The nanobody covered a mixed surface on its target, a glutaredoxin-family arsenate reductase from Cytophagales: several strands, a neighbouring helix and the loops around them. All structures and binding outcomes described here were predicted by computer, and none was measured.

Target sequence: MEFSNRQVTIFYKPEEKKDKNTYDLAMQLSEHILGIDVLKQKITETQLIEILNHLKRTPADLVDKSSDTYIKKYEGVDLTDDDWIKALTANPEMLFTPIVFFGKRGMLVDTPSRVLDLDPTHGFNDLKT

Starting nanobody: QVQLVESGGGLVQAGGSLRLSCAASRRTNGLAIMAWFRQAPGKEREFVAKIASVFDTITYGDSVKGRFTISRDNAEYLVYLQMDSLKPEDTAVYYCAATQRYSDSSDPSYFAYWGQGTQVTVSS

Predicted complex (target, then binder):
């Protein structure tokens, strides 16, 4: 398949079950997976903006509202986009993960099996085979 | 783990062109950045160009901007450096480098994997 040579990039927290399961399912998209542990490789503001531009999302969309930091420090607070970017870079545990890219297609993965939708032929192949 | 193999070096007259290639082994899960560095005799290793596989973001060193073009094959781990309008100052050993670190840095210390280098000589 043409996609077997294309790299999958996953921004994730490897110890979280959802993220681990998403990583494992992403192996069906490509044999080449680059995992970026966001707790160890801190994402800069410039890098976060680049991710957001390719996702076509706002910084608030990347906030994990179940995280302890969000609940304790930011719940109920209305921040600007710029302030959210600063908050996310300062508090990497608050970043929603996994975030997965396959070529130009990117996704916030709330349910691990959704990662397979990054293959544009996924549903099409099921109907044809 | 990753092995990088450069090719395409050689002798060329000033004003000429060369194309370097770098292939990474398929034993890695993925790479974040592939880059070219060069080192002329008696000088420190100099950043030439890099391409990030995440978003295909390209950065050039100031001394080669406008003359050199980095590109990537559909195979993701095959990178080219097209060198046009070559000058005697471009004479150096050219190294392919790679890292799994997602970084904005062009500093050699951020790159974990290095090729053995290929000589480029530009005669006047």
């Amino acid at each position: 398949m043409e996609f077997s040579n294309r790299q999958v990039t996953i921004f994730y927290k490897p110890e979280e079950k959802k993220d681990k399961n998403t990583y494992d399912l992403a192996m069906q998209l490509s044999e080449h997976i680059l995992g970026i542990d966001v707790l160890k490789q801190k994402i800069t503001e410039t890098q976060l903006i680049e991710i957001l531009n390719h996702l076509k999302r706002t910084p608030a969309d990347l906030v994990d509202k179940s995280s302890d930091t969000y609940i304790k420090k930011y719940e109920g607070v209305d921040l600007t986009d710029d302030d959210w970017i600063k908050a996310l870079t300062a508090n990497p545990e608050m970043l929603f993960t996994p975030i997965v890219f396959f070529g130009k297609r990117g996704m916030l993965v709330d349910t691990p099996s959704r990662v397979l939708d990054l293959d544009p032929t996924h549903g099409f192949n099921d109907l044809k085979t | 783990q990753v092995q990088l193999v450069e090719s395409g070096g050689g002798l060329v007259q000033a004003g000429g062109s060369l194309r370097l290639s770098c292939a990474a082994s398929r034993r890695t899960n993925g790479l974040a950045i592939m880059a070219w560095f060069r080192q002329a005799p008696g000088k420190e290793r100099e950043f030439v160009a890099k391409i990030a596989s995440v978003f295909d973001t390209i950065t050039y060193g100031d001394s080669v901007k406008g003359r050199f073009t980095i590109s990537r094959d559909n195979a993701e781990y095959l990178v080219y450096l097209q060198m046009d309008s070559l000058k005697p100052e471009d004479t150096a050993v050219y190294y392919c480098a790679a890292t799994q670190r997602y970084s904005d840095s062009s500093d050699p210390s951020y790159f974990a994997y290095w090729g053995q280098g290929t000589q480029v000589t530009v005669s006047s």

Numbering runs sequentially along each chain, without an antibody scheme. At the start, the binder's CDR1 lay along a target strand, with N29 hydrogen-bonded backbone to backbone with target I33. In CDR2, V54 rested on target T9, and F55 sat where the helix met the strands. Y102 of CDR3 reached target F11, I36, I43 and Q47. The target's Q7 made hydrogen bonds with binder L31, S53 and the framework residues E76 and Y77.

Each mutant was built on the best design up to that point, the working design, and compared with it. All edits were to the binder.

## Mutant 1: positions 104 and 109

According to the prediction, D104W+S109E made the binder worse at holding the target. In CDR3, D104 had only grazed target T44, T46 and Q47, and S109 had made no consistent contact. The mutant could not be placed reliably on the target, so there were no new contacts to read, and neither the bulky ring nor the relocated negative charge could be singled out.

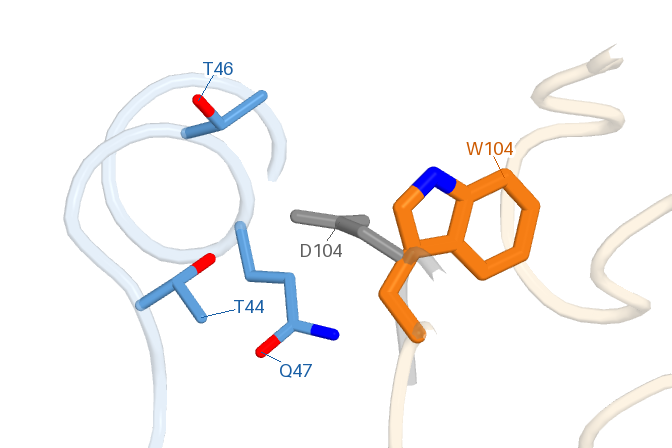
D104W beside target T44, T46 and Q47, with the old side chain in gray, the new one in orange and target residues in blue. These views use one predicted model apiece and draw its polar contacts as dashes; the description keeps to bonds found in a majority of the models.

## Mutant 2: positions 54, 101 and 104

V54I+R101N+D104W was predicted to be beneficial for binding. In CDR2, isoleucine kept valine's contact with target T9 and extended to F11, a plausible gain from an extra carbon beside an aromatic ring. In CDR3, N101 brushed target Q41 as the arginine had, and W104 lightly touched Q47. The credit could not be divided, but tryptophan at 104 was evidently tolerable in this company. All three edits entered the working design.

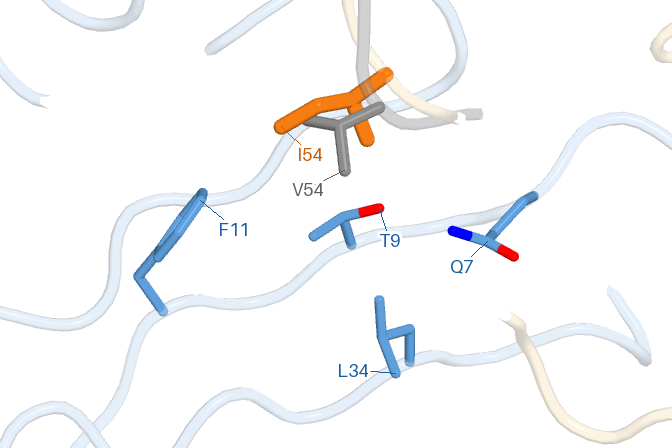
V54I with target Q7, T9, F11 and L34.

## Mutant 3: positions 53 and 55

For S53Y+F55W, predicted binding was far lower. Tyrosine gave up the serine's hydrogen bond to target Q7 and merely skimmed E2, F3 and Q7. F55 had packed against target E50, I51, H54 and F101; tryptophan kept the helix contacts but touched F3 in place of F101. The larger ring may have fitted poorly between helix and strand, although either CDR2 edit could have been responsible.

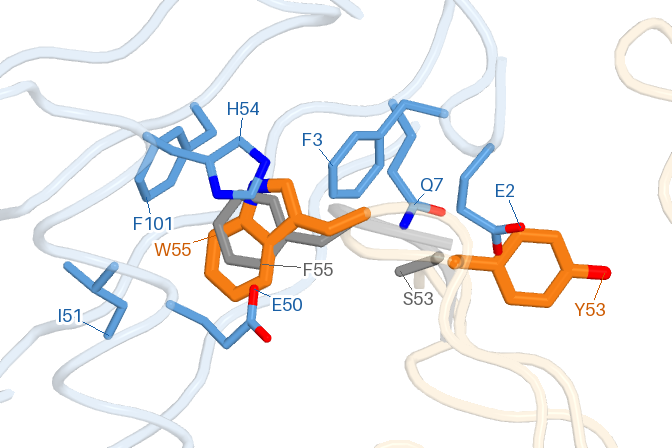
S53Y+F55W among target E2, F3, Q7, E50, I51, H54 and F101.

## Mutant 4: positions 31 and 53

With L31F+S53G applied, modelled binding went down sharply. Both original residues had hydrogen-bonded to target Q7, L31 through its CDR1 backbone. Glycine removed the serine hydroxyl and may have loosened CDR2, while phenylalanine added bulk nearby. No dependable binding position emerged, so these explanations remained conjecture.

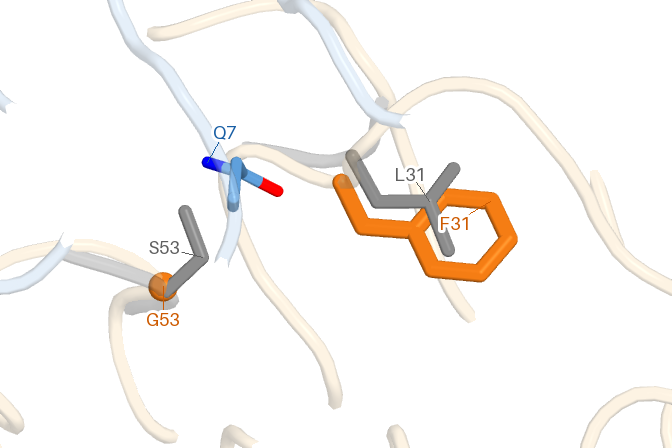
L31F+S53G around target Q7.

## Mutant 5: positions 52 and 53

A52I+S53F put predicted binding above that of the working design. Neither residue at 52 made a lasting target contact, and F53 traded the hydrogen bond to target Q7 for a glancing touch. The gains appeared elsewhere: binder I54 now packed on target F101, Y102 on I43 and W104 on Q47. The two larger CDR2 side chains may have reseated the loops. The serine's hydrogen bond was dispensable here, so its loss alone was an unlikely explanation for the two preceding results. Both edits were carried forward.

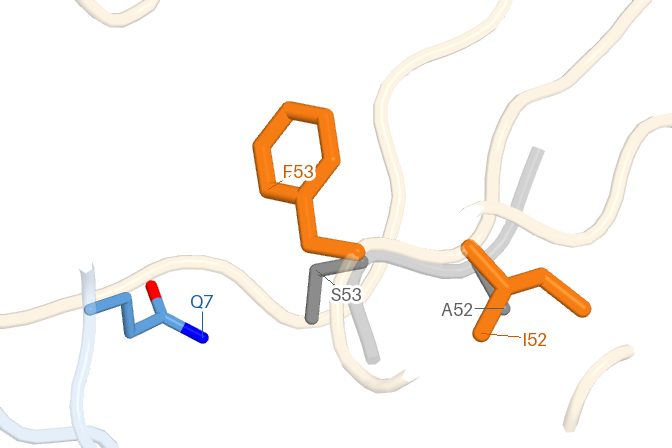
A52I+S53F near target Q7.

## Mutant 6: position 26

The prediction had R26T weakening the binder's hold. Arginine and threonine alike barely reached target H32, but the rest of CDR1 changed. Binder T28 lost its backbone hydrogen bond to H32, and the backbone pairing with target I33 passed from N29 to G30. Binder Y102 also came off target I43. This suggested that R26 helped set the register of the loop against the strand.

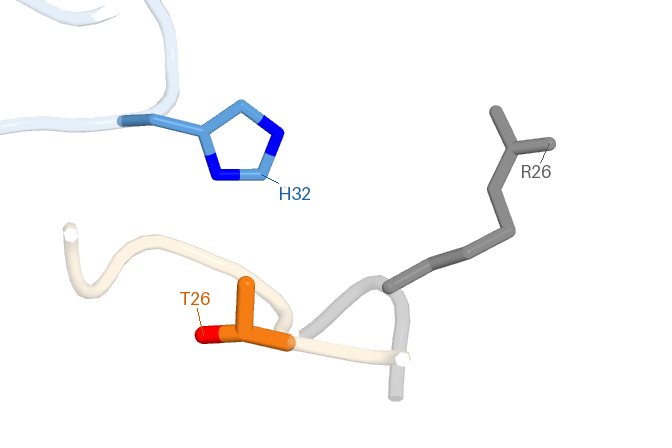
R26T next to target H32.

## Mutant 7: position 31

L31I was predicted to be detrimental to binding. The backbone hydrogen bond to target Q7 survived, and the contacts offered no explanation. Isoleucine branches closer to the main chain than leucine, which might have suited the shape of CDR1 less well.

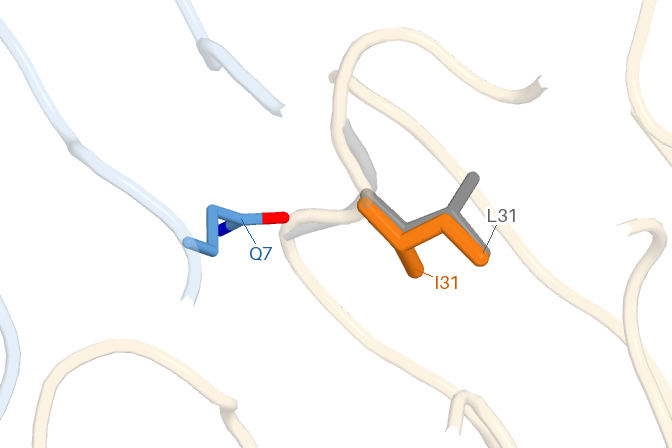
L31I beside target Q7.

## Mutant 8: position 101

For N101R, computed binding was lower. Either side chain only brushed target Q41, and binder Y102 even gained a hydrogen bond to target E50, so the contacts did not account for the drop. This reversal did isolate one edit from mutant 2, showing that the small neutral amide was preferred to the long, charged arginine in the current background.

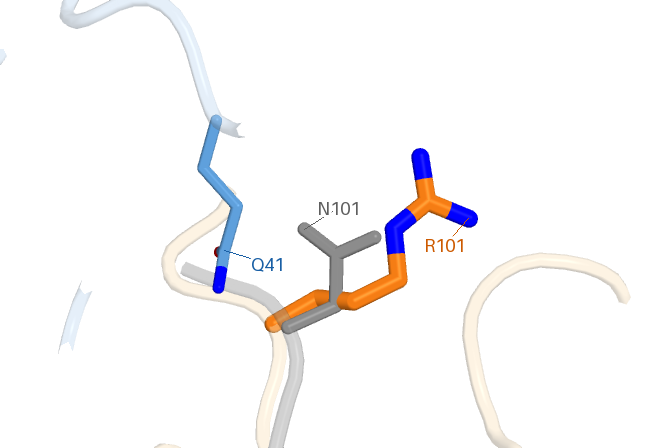
N101R beside target Q41.

## Mutant 9: positions 30, 54 and 103

With G30A+I54M+S103A, binding was expected to go down steeply. A30 packed on target Q7, H32, I33 and L34, a stretch that glycine had hardly touched, and framework N74 picked up target E2. M54 kept isoleucine's partners, target T9, F11 and F101. However, A103 lost the serine's backbone hydrogen bond to target Q47, binder N29 lost its pairing with I33, Y77 stopped packing on Q7, and Q100 left L34. The added methyl at 30 may have wedged CDR1 off the strand, though that edit was never tested alone.

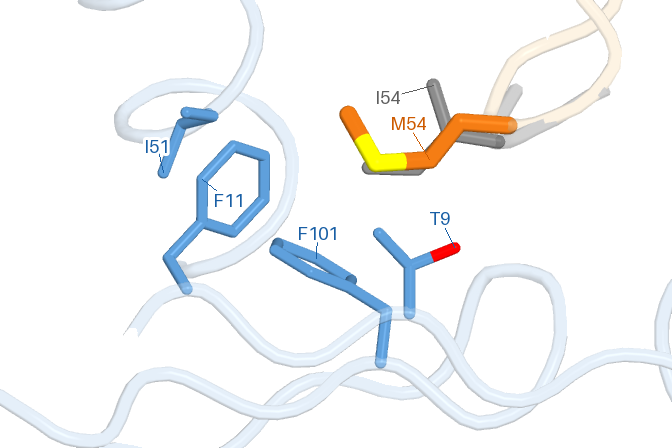
I54M with target T9, F11, I51 and F101.

## Mutant 10: positions 29 and 104

N29I+W104H left predicted binding about level with the working design. I29 preserved the backbone pairing with target I33 and added side-chain packing there. Whereas W104 had lain against target Q47 and E50, histidine packed on T46 and E50 and hydrogen-bonded to E50. Binder N101 settled against target Q41, and Y102 gained a hydrogen bond to E50 but lost I43. The changes may have been individually minor or may have cancelled, and neither edit was kept.

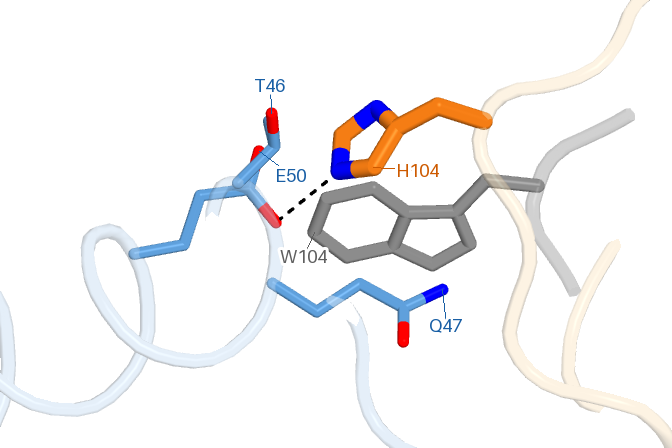
W104H against target T46, Q47 and E50.

## Mutant 11: position 102

According to the prediction, Y102M made the binder worse at holding the target. Methionine retained the backbone hydrogen bonds to target Q41 and Q47 and the packing on I36, but lost the tyrosine's packing on F11, I43 and Q47. Lost packing was a tempting explanation, although one substitution could not establish that this site needed a ring.

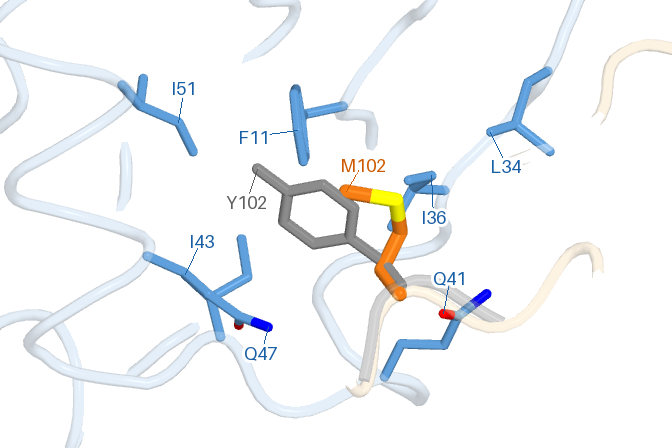
Y102M among target F11, L34, I36, Q41, I43, Q47 and I51.

## Mutant 12: positions 55, 101 and 102

F55R+N101Q+Y102S was predicted to be severely detrimental to binding, and no reliable complex was obtained. The edits put a charge where F55 had met target I51 and F101, lengthened the amide near Q41, and removed the ring that had lain on F11 and I36. Burying arginine against nonpolar side chains would be costly, but its share of the loss was unknown.

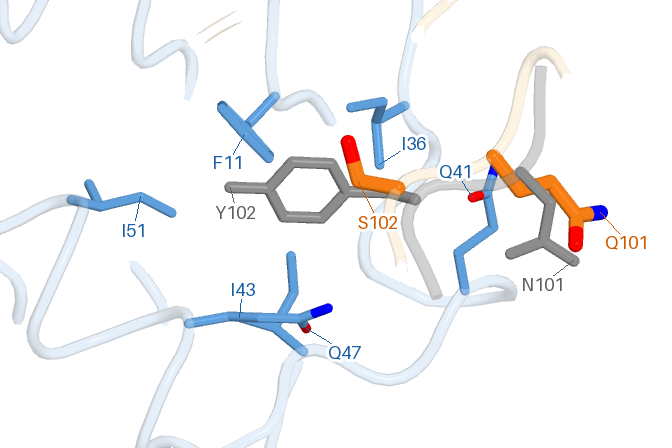
N101Q+Y102S laid onto the working design's pose, with target F11, I36, Q41, I43, Q47 and I51.

## Mutant 13: positions 29, 55 and 102

For N29P+F55K+Y102F, modelled binding was much lower, again without a trustworthy pose. Proline has no backbone NH and restricts the main chain, which could have disturbed the pairing with target I33. Lysine brought a charge to the site beside target I51 and F101. Y102F removed only a hydroxyl and was chemically the mildest edit, but could not be judged separately.

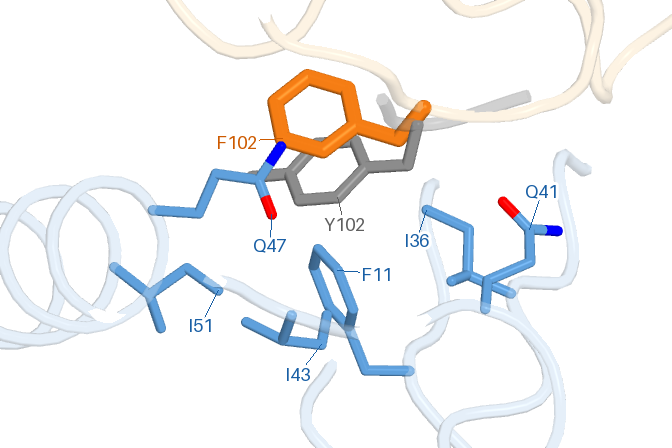
Y102F laid onto the working design's pose, with target F11, I36, Q41, I43, Q47 and I51.

## Mutant 14: position 102

When Y102N was applied, predicted binding went up. Asparagine packed on target I36 and kept the backbone hydrogen bonds to Q41 and Q47, while giving up the ring's packing on F11, I43 and Q47. Methionine had made the same contacts with the opposite outcome, so contacts did not explain the gain, and lost packing alone could not explain mutant 11. A short polar side chain may have better suited the local backbone or the nearby glutamines. Y102N joined the working design.

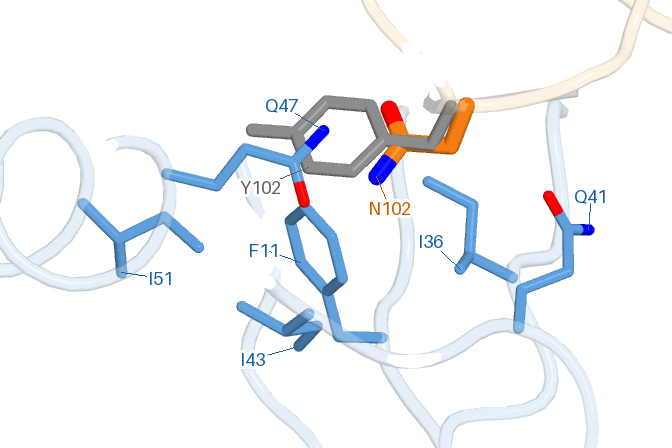
Y102N among target F11, I36, Q41, I43, Q47 and I51.

## Mutant 15: positions 54, 55 and 101

I54V+F55K+N101S sent predicted binding far below the working design, with no settled placement on the target. Valine shortened the side chain that had covered target T9, F11 and F101, lysine replaced the neighbouring ring, and serine trimmed a marginal contact with Q41. As in mutants 12 and 13, a positive charge at 55 accompanied loss of the pose. That made it the common suspect, despite the nearby acidic target E50.

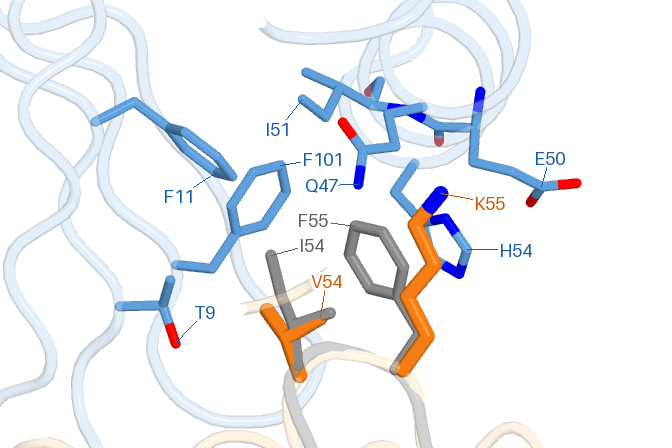
I54V+F55K laid onto the working design's pose, with target T9, F11, Q47, E50, I51, H54 and F101.

## Mutant 16: position 56

In the prediction, D56E loosened the binder's hold. D56 in CDR2 had made no regular target contact, whereas the longer glutamate formed a salt bridge with target R6, and binder S103 gained a backbone hydrogen bond to Q47. These additions did not explain the decline. An exposed salt bridge may simply have returned too little for the cost of ordering and desolvating its side chains.

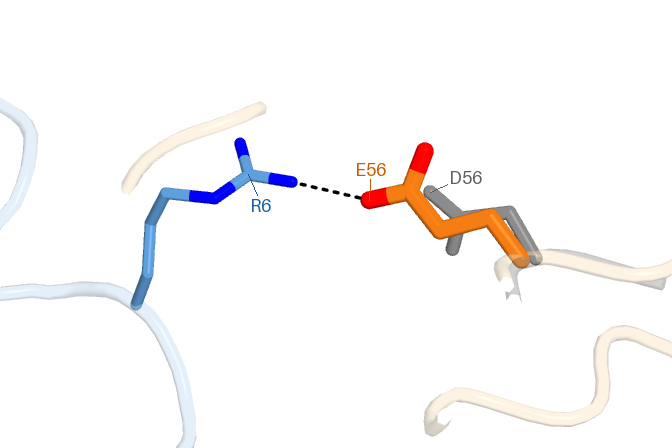
D56E with target R6.

## The resulting design

The best design overall was mutant 14, carrying A52I+S53F+V54I+R101N+Y102N+D104W. It was predicted to bind far better than the starting nanobody, with a confidently modelled interface.

Final sequence: QVQLVESGGGLVQAGGSLRLSCAASRRTNGLAIMAWFRQAPGKEREFVAKIIFIFDTITYGDSVKGRFTISRDNAEYLVYLQMDSLKPEDTAVYYCAATQNNSWSSDPSYFAYWGQGTQVTVSS

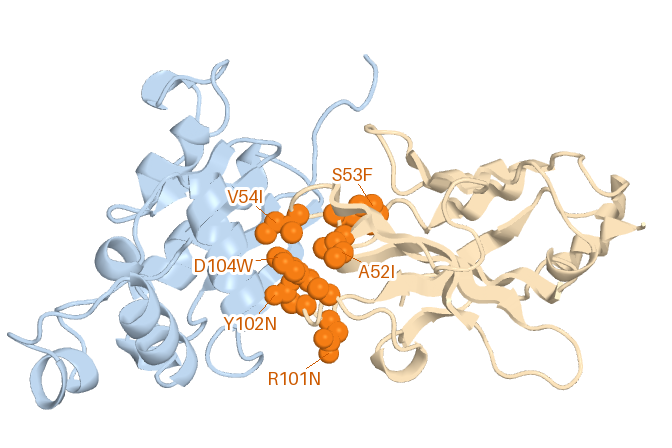
The final complex, with the target in pale blue, the binder in pale orange and the side chains that differ from the start as orange spheres.

## What this target wants

The predictions favored a nonpolar CDR2 centre: isoleucine at 54 over target T9, F11 and F101, and phenylalanine at 55 against E50, I51, H54 and F101. I52 and F53 helped as a pair, apparently indirectly. Every mutant that replaced F55, whether with tryptophan, arginine or lysine, was predicted to bind far worse, though each carried other edits too.

In CDR1, they favored preserving the backbone hydrogen bonds from binder T28, N29 and L31 to target H32, I33 and Q7, flanked by framework Y77 on Q7 and H32. R26 and L31 were worth keeping, and glycine remained the safer choice at 30. Position 29 accepted isoleucine in a paired edit, while proline was suspect.

In CDR3, they favored asparagine at both 101 and 102, the latter touching target I36 and hydrogen-bonding through its backbone to Q41 and Q47. Binder Q100 packed on target L34, and a ring at 104, tryptophan or possibly histidine, lay against the helix at E50. Arginine at 101, methionine at 102 and glutamate at 56 were best avoided. Added contacts alone were a poor guide to predicted binding, and keeping the loops seated on the strands and helix appeared to matter more.